A serine at the tip of a helix, set between an aspartate and a leucine, is the most distinctive residue of this site. The target is a phosphopantetheine-binding protein from Actinomycetes, possibly one domain of it, and the binder is a nanobody of 122 residues.

Target sequence: MAQNTEIGENTTSSTSSPDIGARVRDVVGSLVPGGRREVETGDQLTDLGFDSLGTLELAMALETEFDLGEVPEGQAVEMATVGDIEKLVSSLIGPTAAPGPQ

Starting nanobody: QVQLVESGGGLVQAGASLRLSCAASGSLLLFLNYVMGWYRQAPGKQRELVAAISSDGGSTNYADSVKGRFTISRDRAKNMVYLQMNSLKPEDTAVYYCNFELSSLRGTYDSWGQGTQVTVSS

This is the structural model for those sequences.
Amino acid sequence: MAQNTEIGENTTSSTSSPDIGARVRDVVGSLVPGGRREVETGDQLTDLGFDSLGTLELAMALETEFDLGEVPEGQAVEMATVGDIEKLVSSLIGPTAAPGPQ
Amino acid sequence: QVQLVESGGGLVQAGASLRLSCAASGSLLLFLNYVMGWYRQAPGKQRELVAAISSDGGSTNYADSVKGRFTISRDRAKNMVYLQMNSLKPEDTAVYYCNFELSSLRGTYDSWGQGTQVTVSS
């Protein structure tokens, strides 16, 4: 029987950021026209049925979910696939998220 | 909600120039297709289109009364739209409102700024 009754591990794992892609896919999937579904990194937004209004709604949901700031000047990013969104969000919320050199 | 903040209004004499600016909130808007523009409303009159520009900058539209005097432009990276107003006339006196519009087959999303006063004295 596992001896790990010390719950501090949950706190440690909650500081991990490997779930950004999964969180992005959850937001996208929740807004797919026609109803929530699971989506994959390679999926095209247009193939999922996002039109201009749906993509605006998605953009606002992503900005809220991740508290996104301004996109840096010279950022060459597209929002054609779910993977594009995953990369964009990751670059905006944690480009230097490591505990720093200090 | 897309939020819009106008600036650059003021009191000027006929023949002068002003440049209006509008900042749109939303870091991901630069990847979308929409229209931004300027409307104006003088006391006792209906709000009217002044100028509009597509998000990619490839399409512009102007009211006849401002053609040749006003130029709309944009900065994609900063989510900014500008209205350069030259050769101002007293008839240009109005509150100028920035507008964001995104249309689809399902409907239209509109957002409006609070407005900035432009007053042109004779």

Numbering runs sequentially along each chain, with no antibody scheme, which makes that serine the target's Ser52. Every structure and effect described here comes from computer prediction, and none is measured. Each design is compared with the current lead, initially the starting nanobody.

Do aspartate in place of Ser27 and serine in place of Arg106 make a better or a worse binder? A worse one, by prediction. In CDR1, Asp27 keeps the hydrogen bonds to the target's Glu63 and Gly69 backbone. In CDR3, Ser106 trades a salt bridge with the target's Asp51 for hydrogen bonds and loses contact with Leu53. Both changes make the binder more negative beside acidic residues, which may explain the drop.

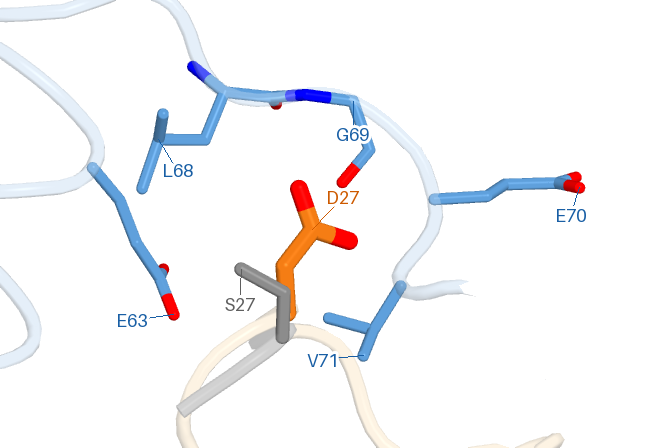
Aspartate in place of Ser27 near the target's Glu63 and Gly69, with the old side chain gray, the new one orange and target residues blue. Here and below, any dashes link polar atoms that lie close in one sampled model; the discussion ignores those that don't recur across predictions.

How does the design with asparagine in place of Leu32 fare against the current lead? It is predicted to fare far worse. This CDR1 leucine rests against the target's Thr55 and Leu56, and the variant has no reliable placement. A polar amide of similar size is probably a poor partner for that greasy helix face.

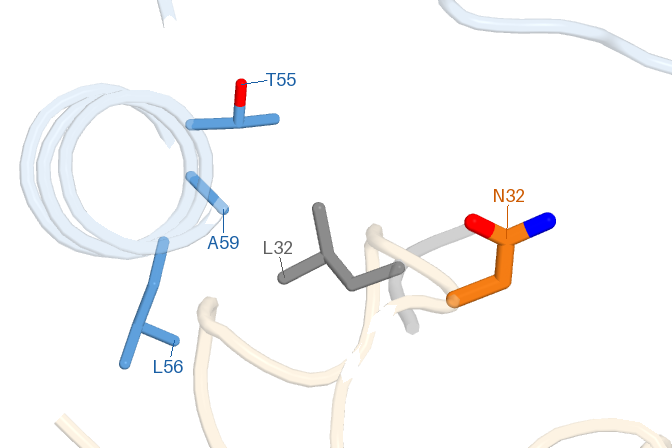
Asparagine in place of Leu32, laid onto the earlier design's pose, with the target's Thr55, Leu56 and Ala59.

Is the design with tyrosine in place of Arg106 expected to bind worse? Yes, worse. Arginine pairs its charge with the target's Asp51 and lies along Leu53, whereas the tyrosine variant cannot be positioned with confidence. Like the earlier serine, tyrosine cannot form a salt bridge, which suggests that the charge matters.

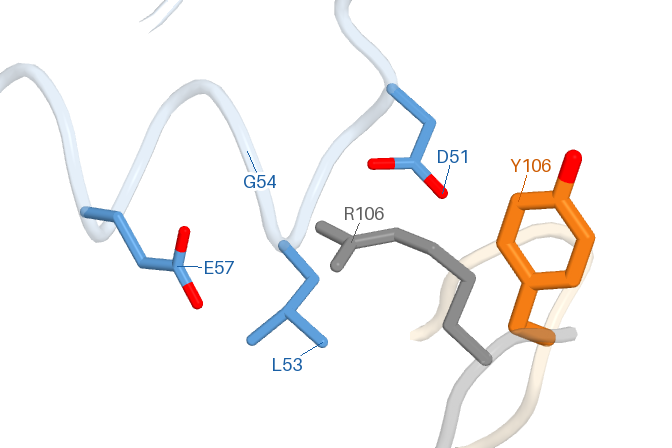
Tyrosine in place of Arg106, with the target's Asp51, Leu53 and Glu57.

Does tyrosine in place of Leu28 affect binding? It seems to: predicted binding weakens sharply. This CDR1 leucine nestles among the target's Ala59, Leu62, Glu63, Leu68 and Leu88, and its backbone hydrogen-bonds to Glu63. No dependable pose emerges with tyrosine, whose rigid ring and hydroxyl may not fit this mostly hydrophobic pocket.

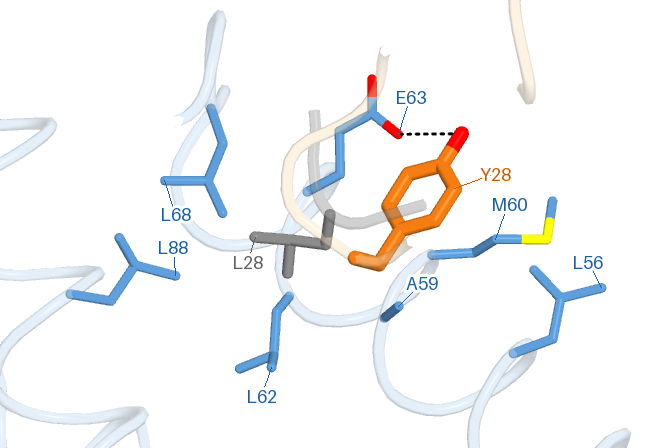
Tyrosine in place of Leu28, with the target's Ala59, Leu62, Glu63, Leu68 and Leu88.

Should glycine in place of Ser103 be avoided? Yes, computed binding drops steeply. This CDR3 serine only grazes the target's Ser52, so contacts do not explain the loss or the variant's uncertain placement. The serine may help the loop hold its shape.

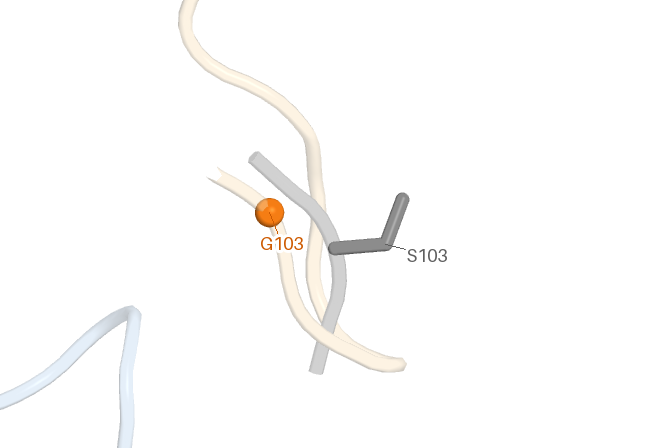
Glycine in place of Ser103, with no target residue close enough to be drawn.

What happens to affinity when aspartate in place of Ser27 is introduced alone? Predicted affinity falls. Serine hydrogen-bonds to the target's Glu63 and Gly69, while this variant's position is left in doubt. Repulsion from Glu63 and nearby Glu70 is a plausible cause, and aspartate may account for at least part of the first design's decline.

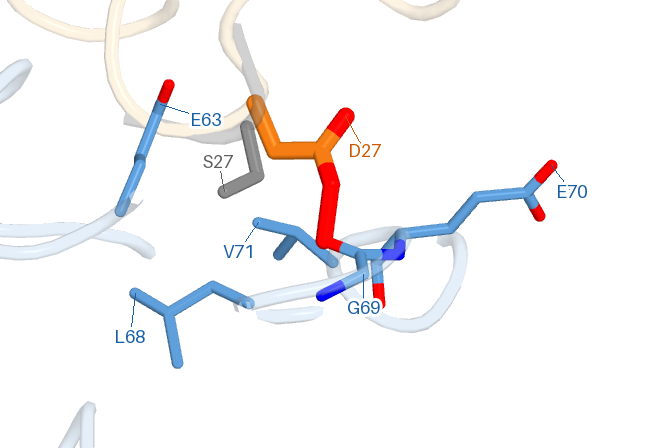
Aspartate in place of Ser27, with the target's Glu63, Leu68, Gly69 and Glu70.

Does valine in place of Leu102 make a better or a worse binder? A better one, as modelled, and it becomes the current lead. Both side chains meet the target's Ser52, Leu53 and Leu56, so the contacts offer no clear explanation. The shorter, branched valine may sit more comfortably there or steady CDR3.

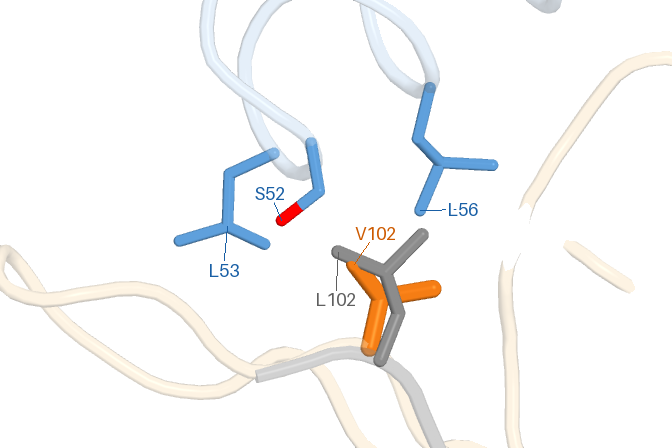
Valine in place of Leu102, with the target's Ser52, Leu53 and Leu56.

How does the design with leucine in place of Phe31 compare with the current lead? It is predicted to fare worse. The CDR1 phenylalanine reaches the target's Val71, Val77, Met79 and Leu88. Leucine keeps only Met79 of these and adds Ala59, while the binder's Phe100 loses touch with the target's Leu56. With its present neighbours, the smaller side chain seems to settle less well.

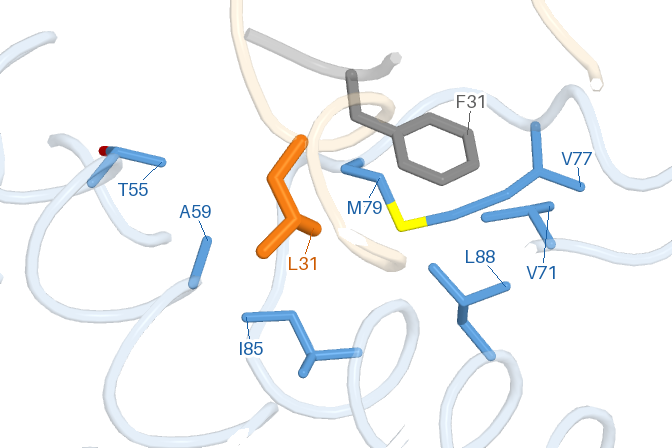
Leucine in place of Phe31, with the target's Ala59, Val71, Val77, Met79 and Leu88.

Is the design with methionine in place of Leu28 and tyrosine in place of Ser104 expected to bind worse? Yes, far worse. Leu28 fills the pocket around the target's Leu62, Leu68 and Leu88, and Ser104 in CDR3 hydrogen-bonds to the target's Asp51. The variant yields no trustworthy arrangement, and either change could be responsible.

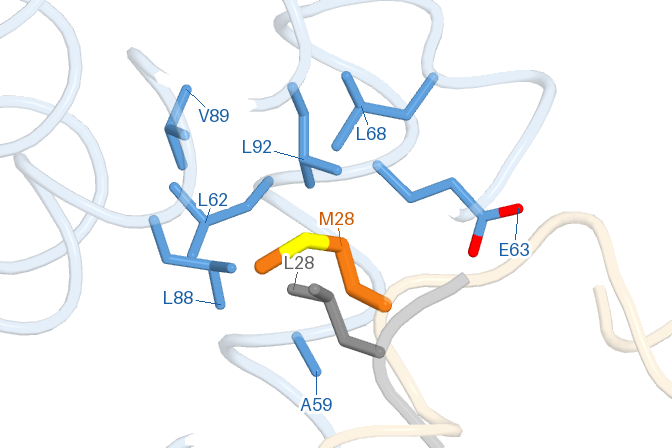
Methionine in place of Leu28, with the target's Ala59, Leu62, Leu68 and Leu88.

Do leucine in place of Phe31 and valine in place of Leu32 together affect binding? They seem to: predicted binding improves, and both pass into the current lead. Leu31 now lies against the target's Val77, Ile85 and Leu88, while Val32 keeps Thr55 and Leu56. The binder's Ser27 gains a hydrogen bond to the target's Glu70 backbone, Leu28 reaches Val89, and Leu30 reaches Gln75.

Since Leu31 without Val32 is a setback, the smaller neighbour may be what lets CDR1 reseat. Val32 is not tried alone, so the gain belongs to the pair.

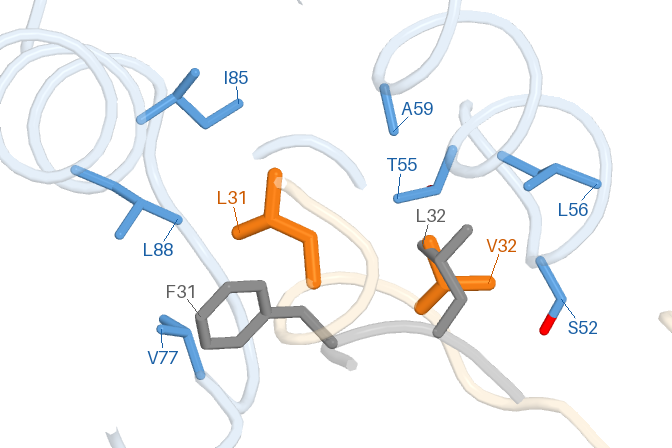
Leucine in place of Phe31 and valine in place of Leu32, with the target's Thr55, Leu56, Val77, Ile85 and Leu88.

Should tryptophan in place of Tyr109 be avoided? Yes, modelled binding drops. The CDR3 tyrosine touches the target's Leu56, and tryptophan extends this to Leu53 and Met60, but the binder's Leu30 loses the target's Gln75. The wider ring may gain local contact at the expense of the overall fit.

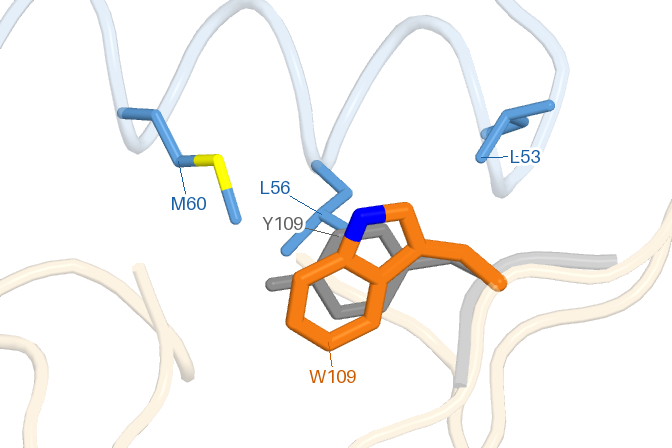
Tryptophan in place of Tyr109, with the target's Leu53, Leu56 and Met60.

What happens to affinity with lysine in place of Leu31? It is predicted to fall. Lysine gives up leucine's packing with the target's Val77, Ile85 and Leu88 for a salt bridge to Glu78 and a backbone hydrogen bond with Val77. The nanobody shifts: its Leu29 gains the target's Ala59 and Val71, but Leu28 loses Ala59, and Ser27 loses Leu68 and Glu70 while adding a bond to Glu63. The new polar links apparently do not repay the lost hydrophobic contact.

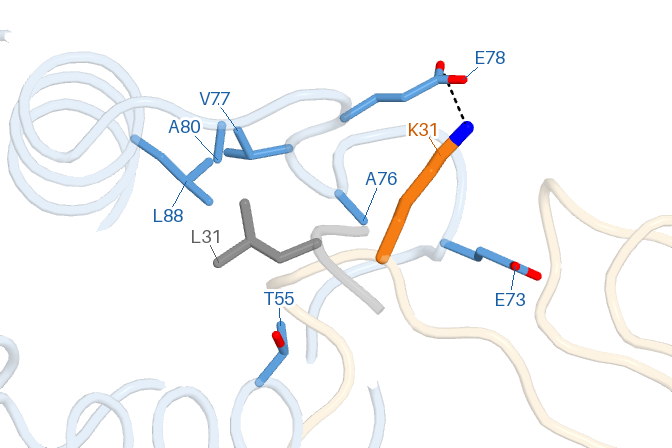
Lysine in place of Leu31, with the target's Val77, Glu78 and Leu88.

Does asparagine in place of Ser103 make a better or a worse binder? A worse one, according to the prediction. Both residues merely brush the target's Ser52, leaving the result unexplained by contacts. With glycine also unfavorable, serine may suit the local conformation of CDR3.

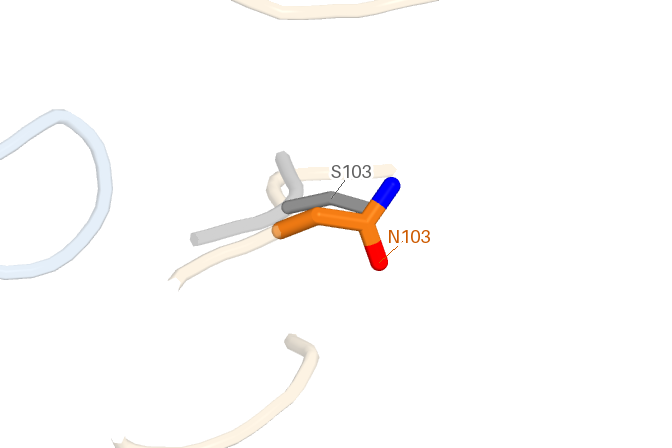
Asparagine in place of Ser103, with no target residue near enough to be drawn.

How does the design with glycine in place of Leu31 fare? Far worse than the current lead, by prediction. Glycine makes a backbone hydrogen bond with the target's Val77 but has no side chain to offer Ile85 and Leu88. The binder moves, bringing its Val32 to the target's Ser52 and costing Ser27 its links to Glu63, Leu68 and Glu70. Hydrophobic bulk at position 31 appears to help anchor the loop.

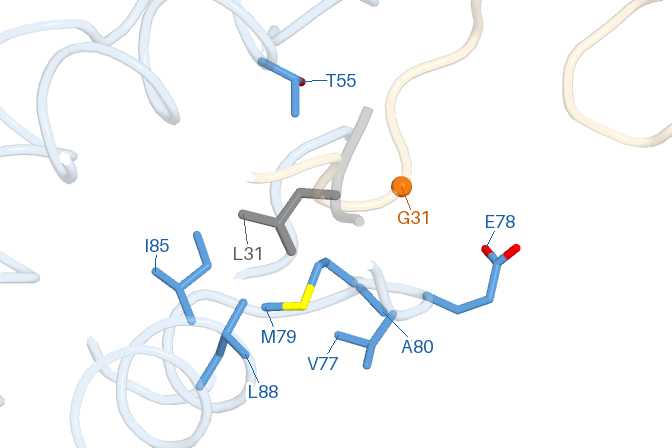
Glycine in place of Leu31, with the target's Val77, Ile85 and Leu88.

Is the design with serine in place of Gly26 expected to bind worse? No, about equally, and the current lead stays. This CDR1 glycine hardly meets the target's Glu63 and Val71. Serine adds a hydrogen bond to Glu63, and the binder's Leu30 picks up the target's Pro72. A bond at the edge of an interface competes with water, which may be why it adds so little.

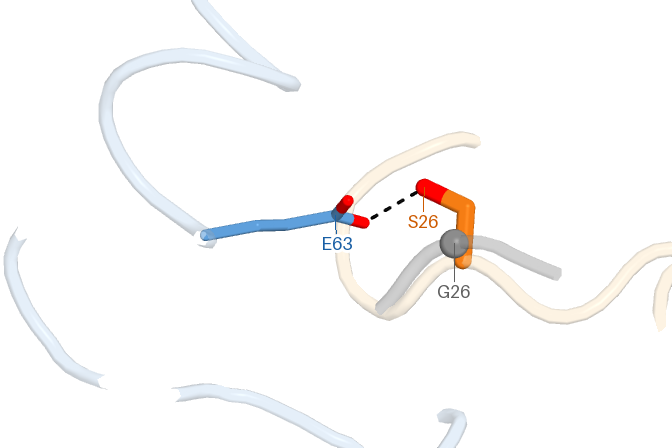
Serine in place of Gly26, with the target's Glu63.

Does glycine in place of Leu105 affect binding? It seems to: computed binding improves, and the change is kept. Neither residue makes lasting contact with the target, so the effect is probably indirect. Glycine may ease the CDR3 turn between Ser104 and Arg106, both of which engage the target's Asp51.

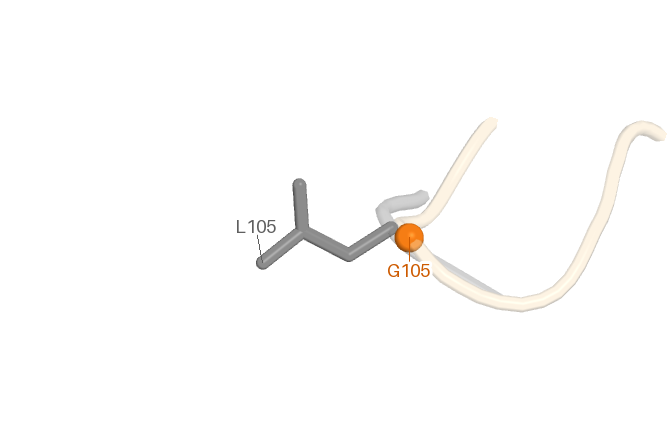
Glycine in place of Leu105, with no target residue within drawing range.

The best design overall carries Leu31, Val32, Val102 and Gly105. It is predicted to bind far better than the starting nanobody, though confidence in its modelled interface is only moderate.

Final nanobody: QVQLVESGGGLVQAGASLRLSCAASGSLLLLVNYVMGWYRQAPGKQRELVAAISSDGGSTNYADSVKGRFTISRDRAKNMVYLQMNSLKPEDTAVYYCNFEVSSGRGTYDSWGQGTQVTVSS

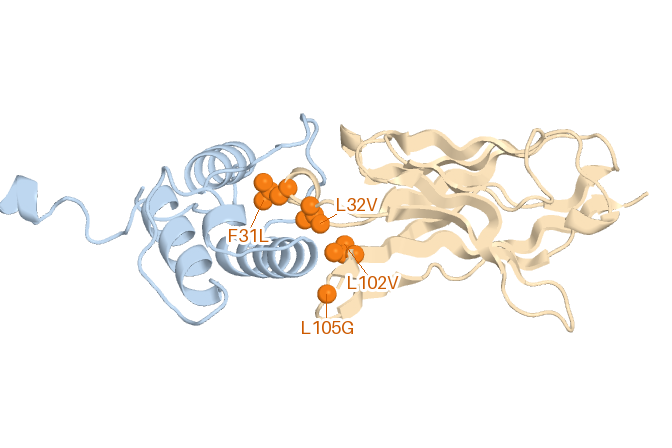
The final complex, with the target pale blue, the binder pale orange and the side chains that differ from the start as orange spheres.

What does this target want from a binder? The predictions favor a hydrophobic anchor in CDR1: Leu28 in the pocket lined by the target's Ala59, Leu62, Leu68, Leu88 and Val89, and Leu31, paired with Val32, against Val77, Ile85 and Leu88. Beside it, a small uncharged Ser27 hydrogen-bonds around the target's Glu63, Gly69 and Glu70, while Leu30 lies along the loop from Gly74 to Val77.

Around the target's Ser52, Leu53 and Leu56, they favor compact valines at binder positions 32 and 102, with Phe100 and Tyr109 also covering Leu56. The acidic edge suits Arg106, which forms salt bridges with the target's Asp51 and Glu57, and Ser104, which hydrogen-bonds to Asp51. Serine at 103 and glycine at 105 are preferred despite making little or no contact.

The predictions argue against negative charge at binder position 27, larger rings at 28 or 109, lysine or glycine at 31, a polar amide at 32, and giving up Ser103 or Arg106. They also suggest judging neighbouring changes together, since leucine at 31 is favored only once valine sits beside it.